The binder covers a mostly helical surface of its target, where small alanines lie among charged side chains, and reaches onto a neighbouring loop and strand. The target is a Thiothrix protein containing a calcium/calmodulin-dependent protein kinase II association domain.

Target sequence: MTSRVTTSASMQSRAPRGAVTGAYVGNTTPPPVDVDALFKRWDAALHTRSVDAVVACYSHDAVLLPTVADEPHVGHKSIADYFKHFLAGSPRGTVTERHVQVGWDMAVDMGTYSFVFADGRKVTARYTFVYRPRAGEWLITHHHSSVLPEQFCKV

The starting design is a 66-residue minibinder: SLRDLSPEEDEAYFAQRIRLYLTMIGAAKADQDEGDAAFNEFRKILRNNFDRAIFDRVYAEWEASR

The two are predicted to dock like this:
Amino acid sequence: MTSRVTTSASMQSRAPRGAVTGAYVGNTTPPPVDVDALFKRWDAALHTRSVDAVVACYSHDAVLLPTVADEPHVGHKSIADYFKHFLAGSPRGTVTERHVQVGWDMAVDMGTYSFVFADGRKVTARYTFVYRPRAGEWLITHHHSSVLPEQFCKV
Amino acid sequence: SLRDLSPEEDEAYFAQRIRLYLTMIGAAKADQDEGDAAFNEFRKILRNNFDRAIFDRVYAEWEASR
Repeated sequence: MTSRVTTSASMQSRAPRGAVTGAYVGNTTPPPVDVDALFKRWDAALHTRSVDAVVACYSHDAVLLPTVADEPHVGHKSIADYFKHFLAGSPRGTVTERHVQVGWDMAVDMGTYSFVFADGRKVTARYTFVYRPRAGEWLITHHHSSVLPEQFCKV
Repeated sequence: SLRDLSPEEDEAYFAQRIRLYLTMIGAAKADQDEGDAAFNEFRKILRNNFDRAIFDRVYAEWEASR
């Protein structure tokens, strides 16, 4: 039996300056990343309904593949256009299942999350967030979200 | 690129990022019910995600300037 997410053994370098997520200590290896804190920052940005605050969680070259397969949204302007519509419903997210892989300069957080909207509607989706360091801050470089098809068939 | 930051540049970069977030969510909070609650929730998350001493200094300066 194997626990497979991140472990303390995979943490090669630590940030001595006290930055908690995504910050580097001016060195060759990145510090361990806390993807739950990164999700919570993104979700809290949603709660503000500030499109700019949500987009600031993404790198300038980020790619968003949103729920319901349209075309990809690349870069801040396109991602902002998507969130103008998504934020209108006042979404609040919760991770329901999480799997994490952490590499040298990349963290992958994948699983399922659910959103509750102000009108009471709920949506569950499969997600992947990919984070990479940008100037000492971990930012979303890729985000894929896909609605769970089977939720429409439940009794 | 990340390896080129001096300690002073690191602090200035993070301070600018904190101020950007605060300005964005501060501008948005008047536009919705519960805006103060959403602002304070995000502010607490930010405080936990950045160096606390840097955050507290920047927040005090930002609050005094608005």

All structures and binding effects here are computed predictions; none has been measured. Each variant is built on, and compared with, the best design so far, called the current lead.

## Tyr21→Phe

Problem: What does Tyr21→Phe do in the binder's first helix?

Solution: Predicted affinity is far higher, and this variant becomes the current lead. Tyrosine touches target Ala56 and hydrogen-bonds to Glu137. Phenylalanine, in a shifted pose, rests against target Ala56 and Arg41, suggesting that the site prefers a ring without the polar hydroxyl.

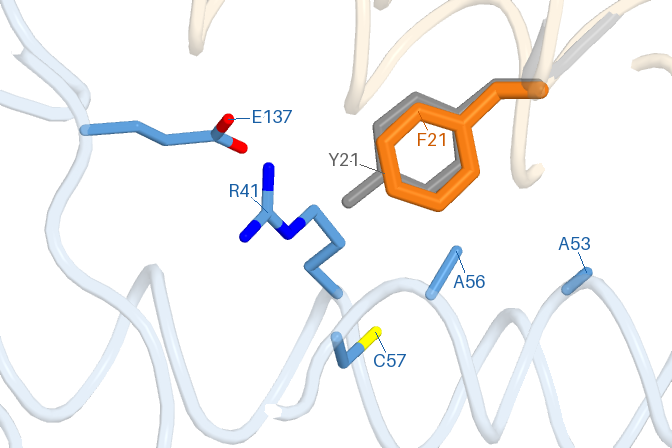
Tyr21→Phe, with the old side chain gray, the new one orange, and target residues, including Arg41, Ala56 and Glu137, blue. Dashes in these pictures mark polar contacts in a single prediction; the description keeps to bonds found in a majority of the models.

## Asn48→Arg

Problem: How does Asn48→Arg fare in the second helix?

Solution: Computed binding goes down sharply. Asparagine only grazes target Val20, and the arginine variant cannot be placed reliably, so the contacts leave the loss unexplained.

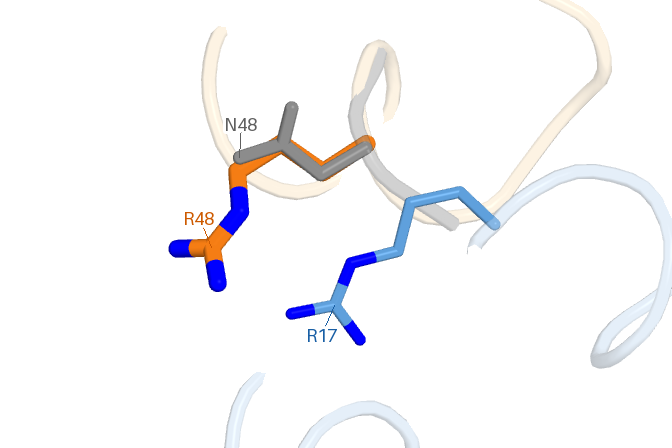
Asn48→Arg, with target Arg17.

## Positions 13, 25 and 50

Problem: What follows from combining Tyr13→Trp, Ile25→Met and Phe50→His?

Solution: A large predicted loss follows. In the current lead, Tyr13 meets target Ala135 and hydrogen-bonds to Glu137, Ile25 meets target Thr48, and Phe50 lies against target Glu137. The variant yields no dependable complex, and no substitution can be blamed individually.

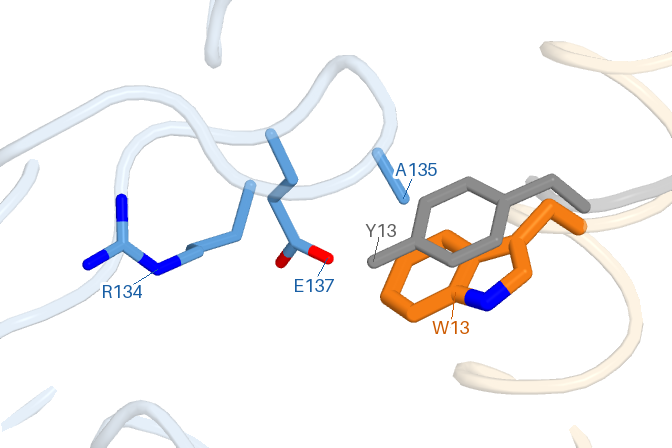
Tyr13→Trp overlaid on the earlier pose, with target Arg134, Ala135 and Glu137.

## Asp10→Arg

Problem: What does reversing a first-helix charge with Asp10→Arg do?

Solution: Predicted binding is improved, and the substitution is kept. Aspartate brushes target Ala23, while arginine finds no lasting partner. The pose moves, but no direct contact accounts for the gain.

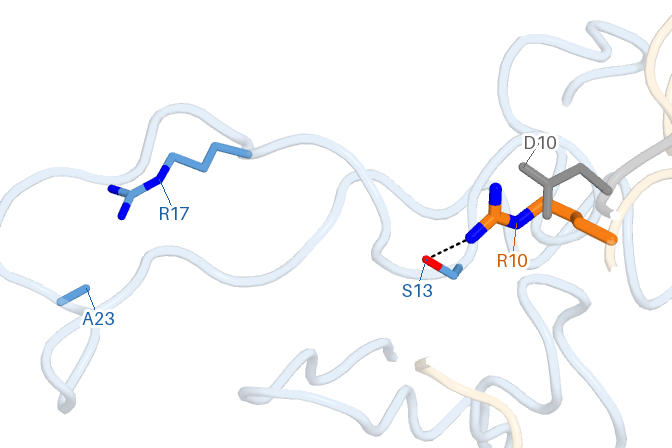
Asp10→Arg, with target Ser13, Arg17 and Ala23.

## Phe42→Glu

Problem: What is the effect of Phe42→Glu in the second helix?

Solution: Predicted affinity is much lower, and the binder's placement becomes uncertain. Phenylalanine covers target Arg41, Ala44, Ala45 and Thr48. A carboxylate is probably costly to bury against those methyl groups, even with an arginine nearby.

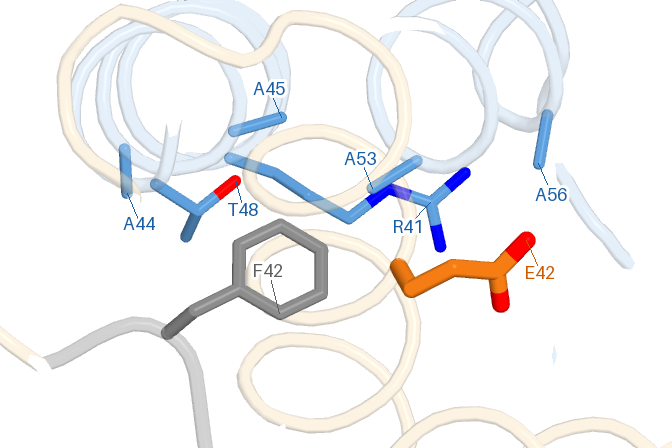
Phe42→Glu overlaid on the earlier pose, with target Arg41, Ala44, Ala45 and Thr48.

## Positions 17, 21 and 25

Problem: How do Arg17→Leu, Phe21→Val and Ile25→His fare together in the first helix?

Solution: Computed binding falls steeply, with no trustworthy pose. Binder Arg17 normally forms a salt bridge with target Glu137 and hydrogen-bonds to the Ala56 backbone; leucine's side chain can do neither. Shrinking binder Phe21 and putting a polar ring by target Thr48 may add to the cost.

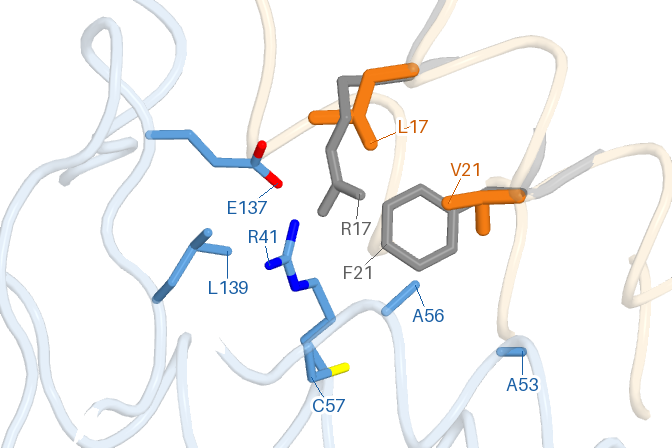
Arg17→Leu and Phe21→Val overlaid on the earlier pose, with target Arg41, Ala56 and Glu137.

## Positions 13, 14 and 21

Problem: What about Tyr13→Gln, Phe14→Ile and Phe21→Ile, replacing three first-helix rings?

Solution: Predicted binding is greatly reduced. Ile14 settles against target Gly136, but Gln13 hardly reaches target Ala135, and Ile21 only skims target Arg41, Ala56 and Glu137. The binder shifts, and its Met24 and Ile25 lose packing too. A looser first helix is a plausible cause.

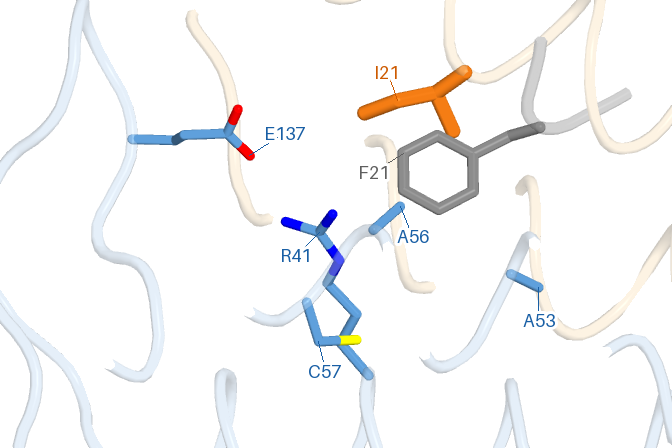
Phe21→Ile, with target Arg41, Ala53 and Ala56.

## Gln32→Ser

Problem: What happens with Gln32→Ser, in the loop after the first helix?

Solution: Computed binding goes up, giving a new current lead. Glutamine hydrogen-bonds to the backbone of target His47 and Thr48 and touches Arg49, whereas serine holds no steady contact. The pose shifts, and the lost contacts do not explain the gain.

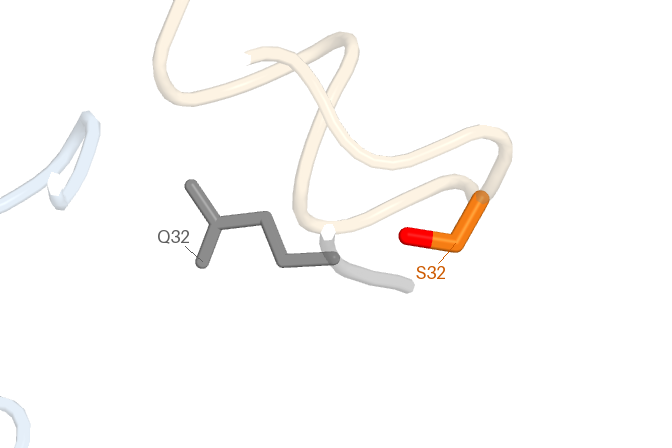
Gln32→Ser, with the old binder overlaid on the new pose and no target residue close enough to draw.

## Positions 14, 48 and 49

Problem: What comes of combining Phe14→Leu, Asn48→Arg and Asn49→Val?

Solution: The result is a predicted gain, and all three carry forward. Position 14 moves from target Ala23 and Gly136 to Glu137. Arg48 forms salt bridges with target Asp34 and Asp36, though it approaches the like-charged Lys40. Position 49 trades a hydrogen bond to target Arg41 for packing against Ala37, Leu38 and Arg41. Asn48→Arg alone was harmful earlier, so its effect seems to depend on context, and the credit here cannot be divided.

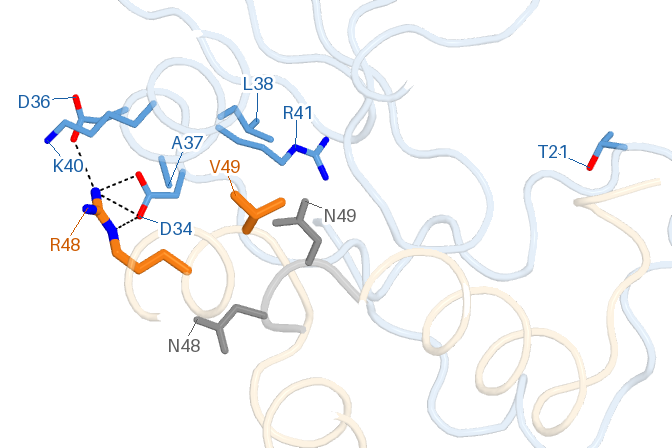
Asn49→Val and Asn48→Arg, with target Asp34, Asp36, Ala37, Leu38 and Arg41.

## Positions 21, 49 and 50

Problem: How does the binder respond to Phe21→Met, Val49→Glu and Phe50→Arg?

Solution: Predicted affinity drops a long way, and no reliable complex emerges. The variant removes the ring against target Arg41, Ala56 and Cys57 and puts charges at two nonpolar packing positions. Any of these could contribute.

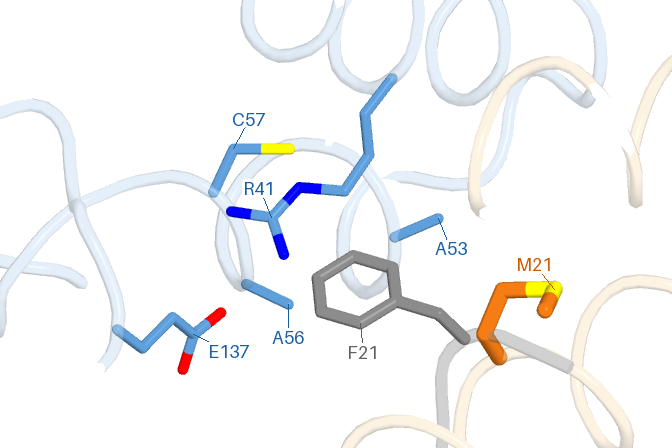
Phe21→Met overlaid on the earlier pose, with target Arg41, Ala56 and Cys57.

## Val49→Trp

Problem: What does Val49→Trp do in the second helix?

Solution: It brings a large predicted loss. Tryptophan keeps valine's contacts with target Leu38 and Arg41 but loses Ala37, as does binder Ile45. The bulky ring may push the helix out of place.

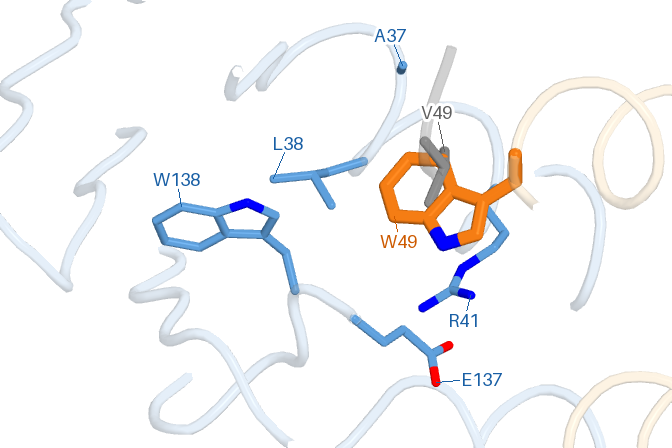
Val49→Trp, with target Ala37, Leu38 and Arg41.

## Phe21→Leu

Problem: How does Phe21→Leu compare with the current lead?

Solution: Predicted binding is reduced. Phenylalanine presses against target Arg41, Ala56 and Cys57, while leucine just brushes Ala56. Being hydrophobic seems insufficient without the ring's reach and flat face.

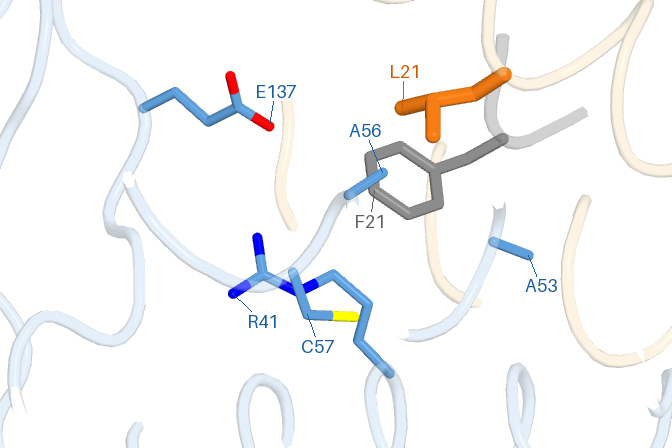
Phe21→Leu, with target Arg41, Ala56 and Cys57.

## Arg17→His

Problem: What happens with Arg17→His in the first helix?

Solution: Computed binding goes far down, leaving the pose uncertain. Shorter and mostly uncharged, histidine probably cannot reproduce arginine's salt bridge to target Glu137 and hydrogen bond to the Ala56 backbone.

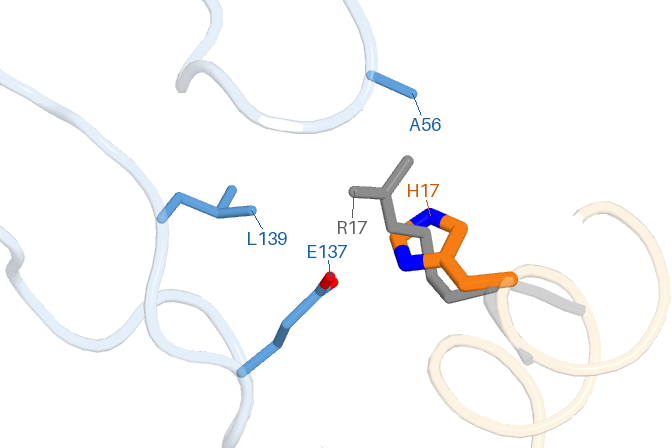
Arg17→His overlaid on the earlier pose, with target Ala56, Glu137 and Leu139.

## Lys29→Asn

Problem: Further along that helix, what does Lys29→Asn change?

Solution: Predicted affinity is far lower. Lysine hydrogen-bonds to target His47, despite the nearby positive charge of target Arg92. Asparagine makes no persistent contact, perhaps because it is too short, and the binder shifts.

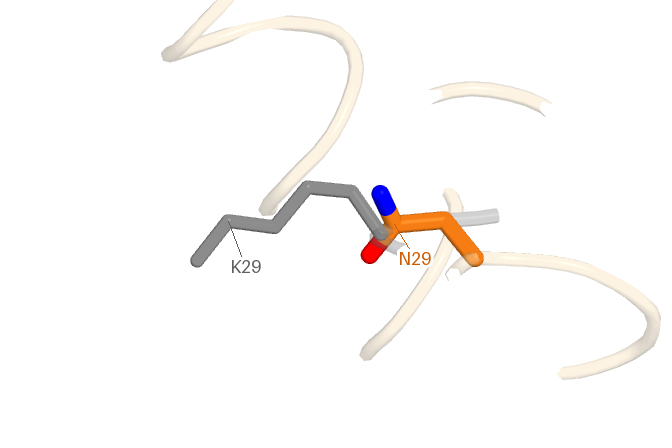
Lys29→Asn, with the old binder overlaid on the new pose and no target residue within drawing range.

## Positions 14, 21 and 45

Problem: What is the joint effect of Leu14→Val, Phe21→Ser and Ile45→Phe?

Solution: The predicted loss is large, and the binder has no convincing placement. Valine shortens the side chain facing target Glu137, serine removes the ring at position 21, and phenylalanine may crowd Ile45's site against target Ala37, Lys40 and Arg41. Their effects cannot be separated.

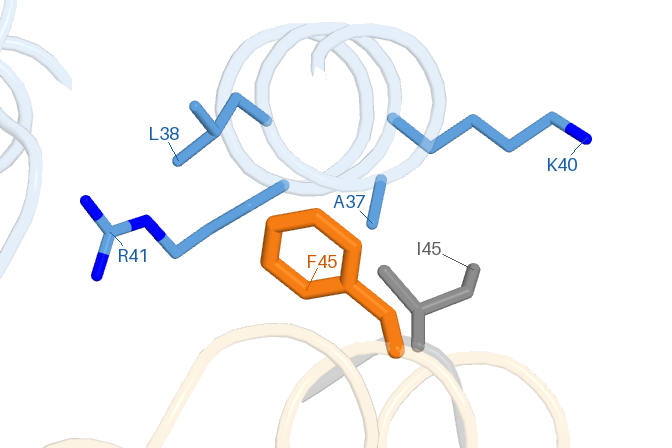
Ile45→Phe overlaid on the earlier pose, with target Ala37, Lys40 and Arg41.

## Positions 4, 46 and 48

Problem: Where do Asp4→Ser, Leu46→Gln and Arg48→Asn take the design?

Solution: Predicted binding is strongly reduced. Ser4, in the opening loop, scarcely meets the target, and Gln46 retains leucine's contact with target Arg41. Asn48 gives up the salt bridges to target Asp34 and Asp36, a likely contributor, though this variant does not isolate it.

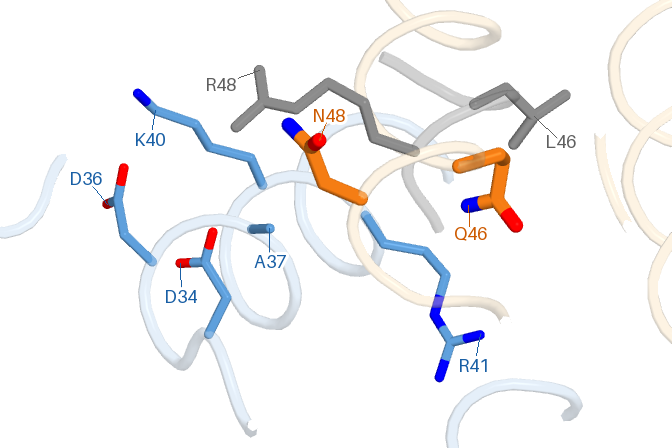
Arg48→Asn and Leu46→Gln, with target Asp34, Asp36 and Arg41.

## Leu2→Tyr

Problem: What does Leu2→Tyr do in the binder's opening loop?

Solution: Predicted binding is essentially unchanged, so the current lead stays. Tyrosine keeps leucine's contact with target Ala135 and adds Arg134, without evident benefit.

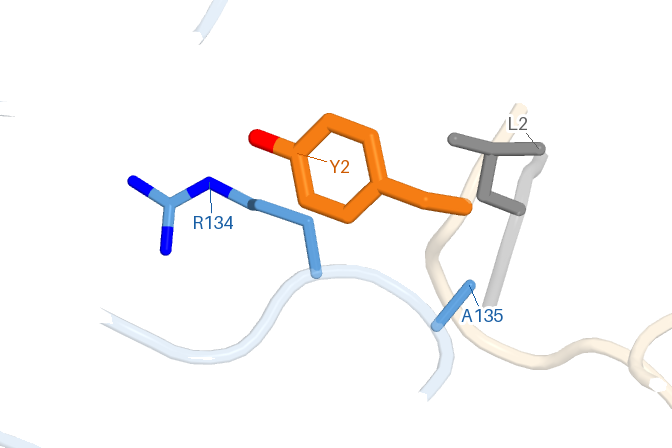
Leu2→Tyr, with target Arg134 and Ala135.

## What this target wants

The best design carries Asp10→Arg, Phe14→Leu, Tyr21→Phe, Gln32→Ser, Asn48→Arg and Asn49→Val. Its interface is confidently modelled, and its predicted affinity is far above the start's.

Final sequence: SLRDLSPEEREAYLAQRIRLFLTMIGAAKADSDEGDAAFNEFRKILRRVFDRAIFDRVYAEWEASR

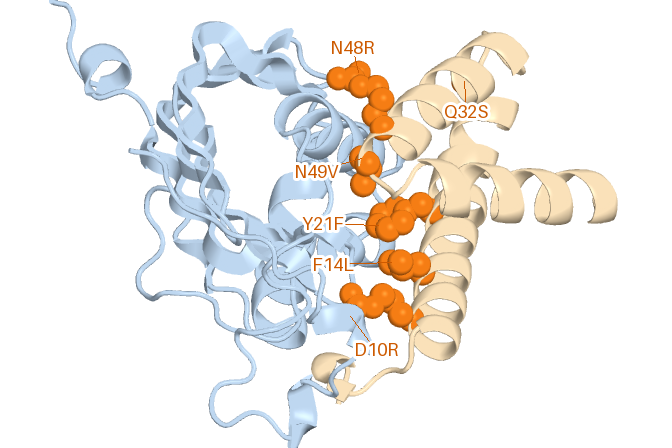
The final complex, with the target pale blue, the binder pale orange, and side chains that differ from the start as orange spheres.

On the binder's first helix, the predictions favor phenylalanine at 21, against target Arg41, Ala56 and Cys57. They also favor long, basic side chains on either side: arginine at 17 for target Glu137, and lysine at 29 for target His47.

On the second helix, they favor phenylalanine at 42 over target Ala44, and compact valine at 49 against target Ala37 and Leu38. Isoleucine at 45 and arginine at 48, the latter facing target Asp34 and Asp36, are supported only by combined substitutions. Binder Arg10 and Ser32 are preferred for reasons the contacts leave open.

The predictions argue against a hydroxyl or smaller side chain at 21, shorter residues at 17 or 29, an acid at 42, and a bulky ring at 49.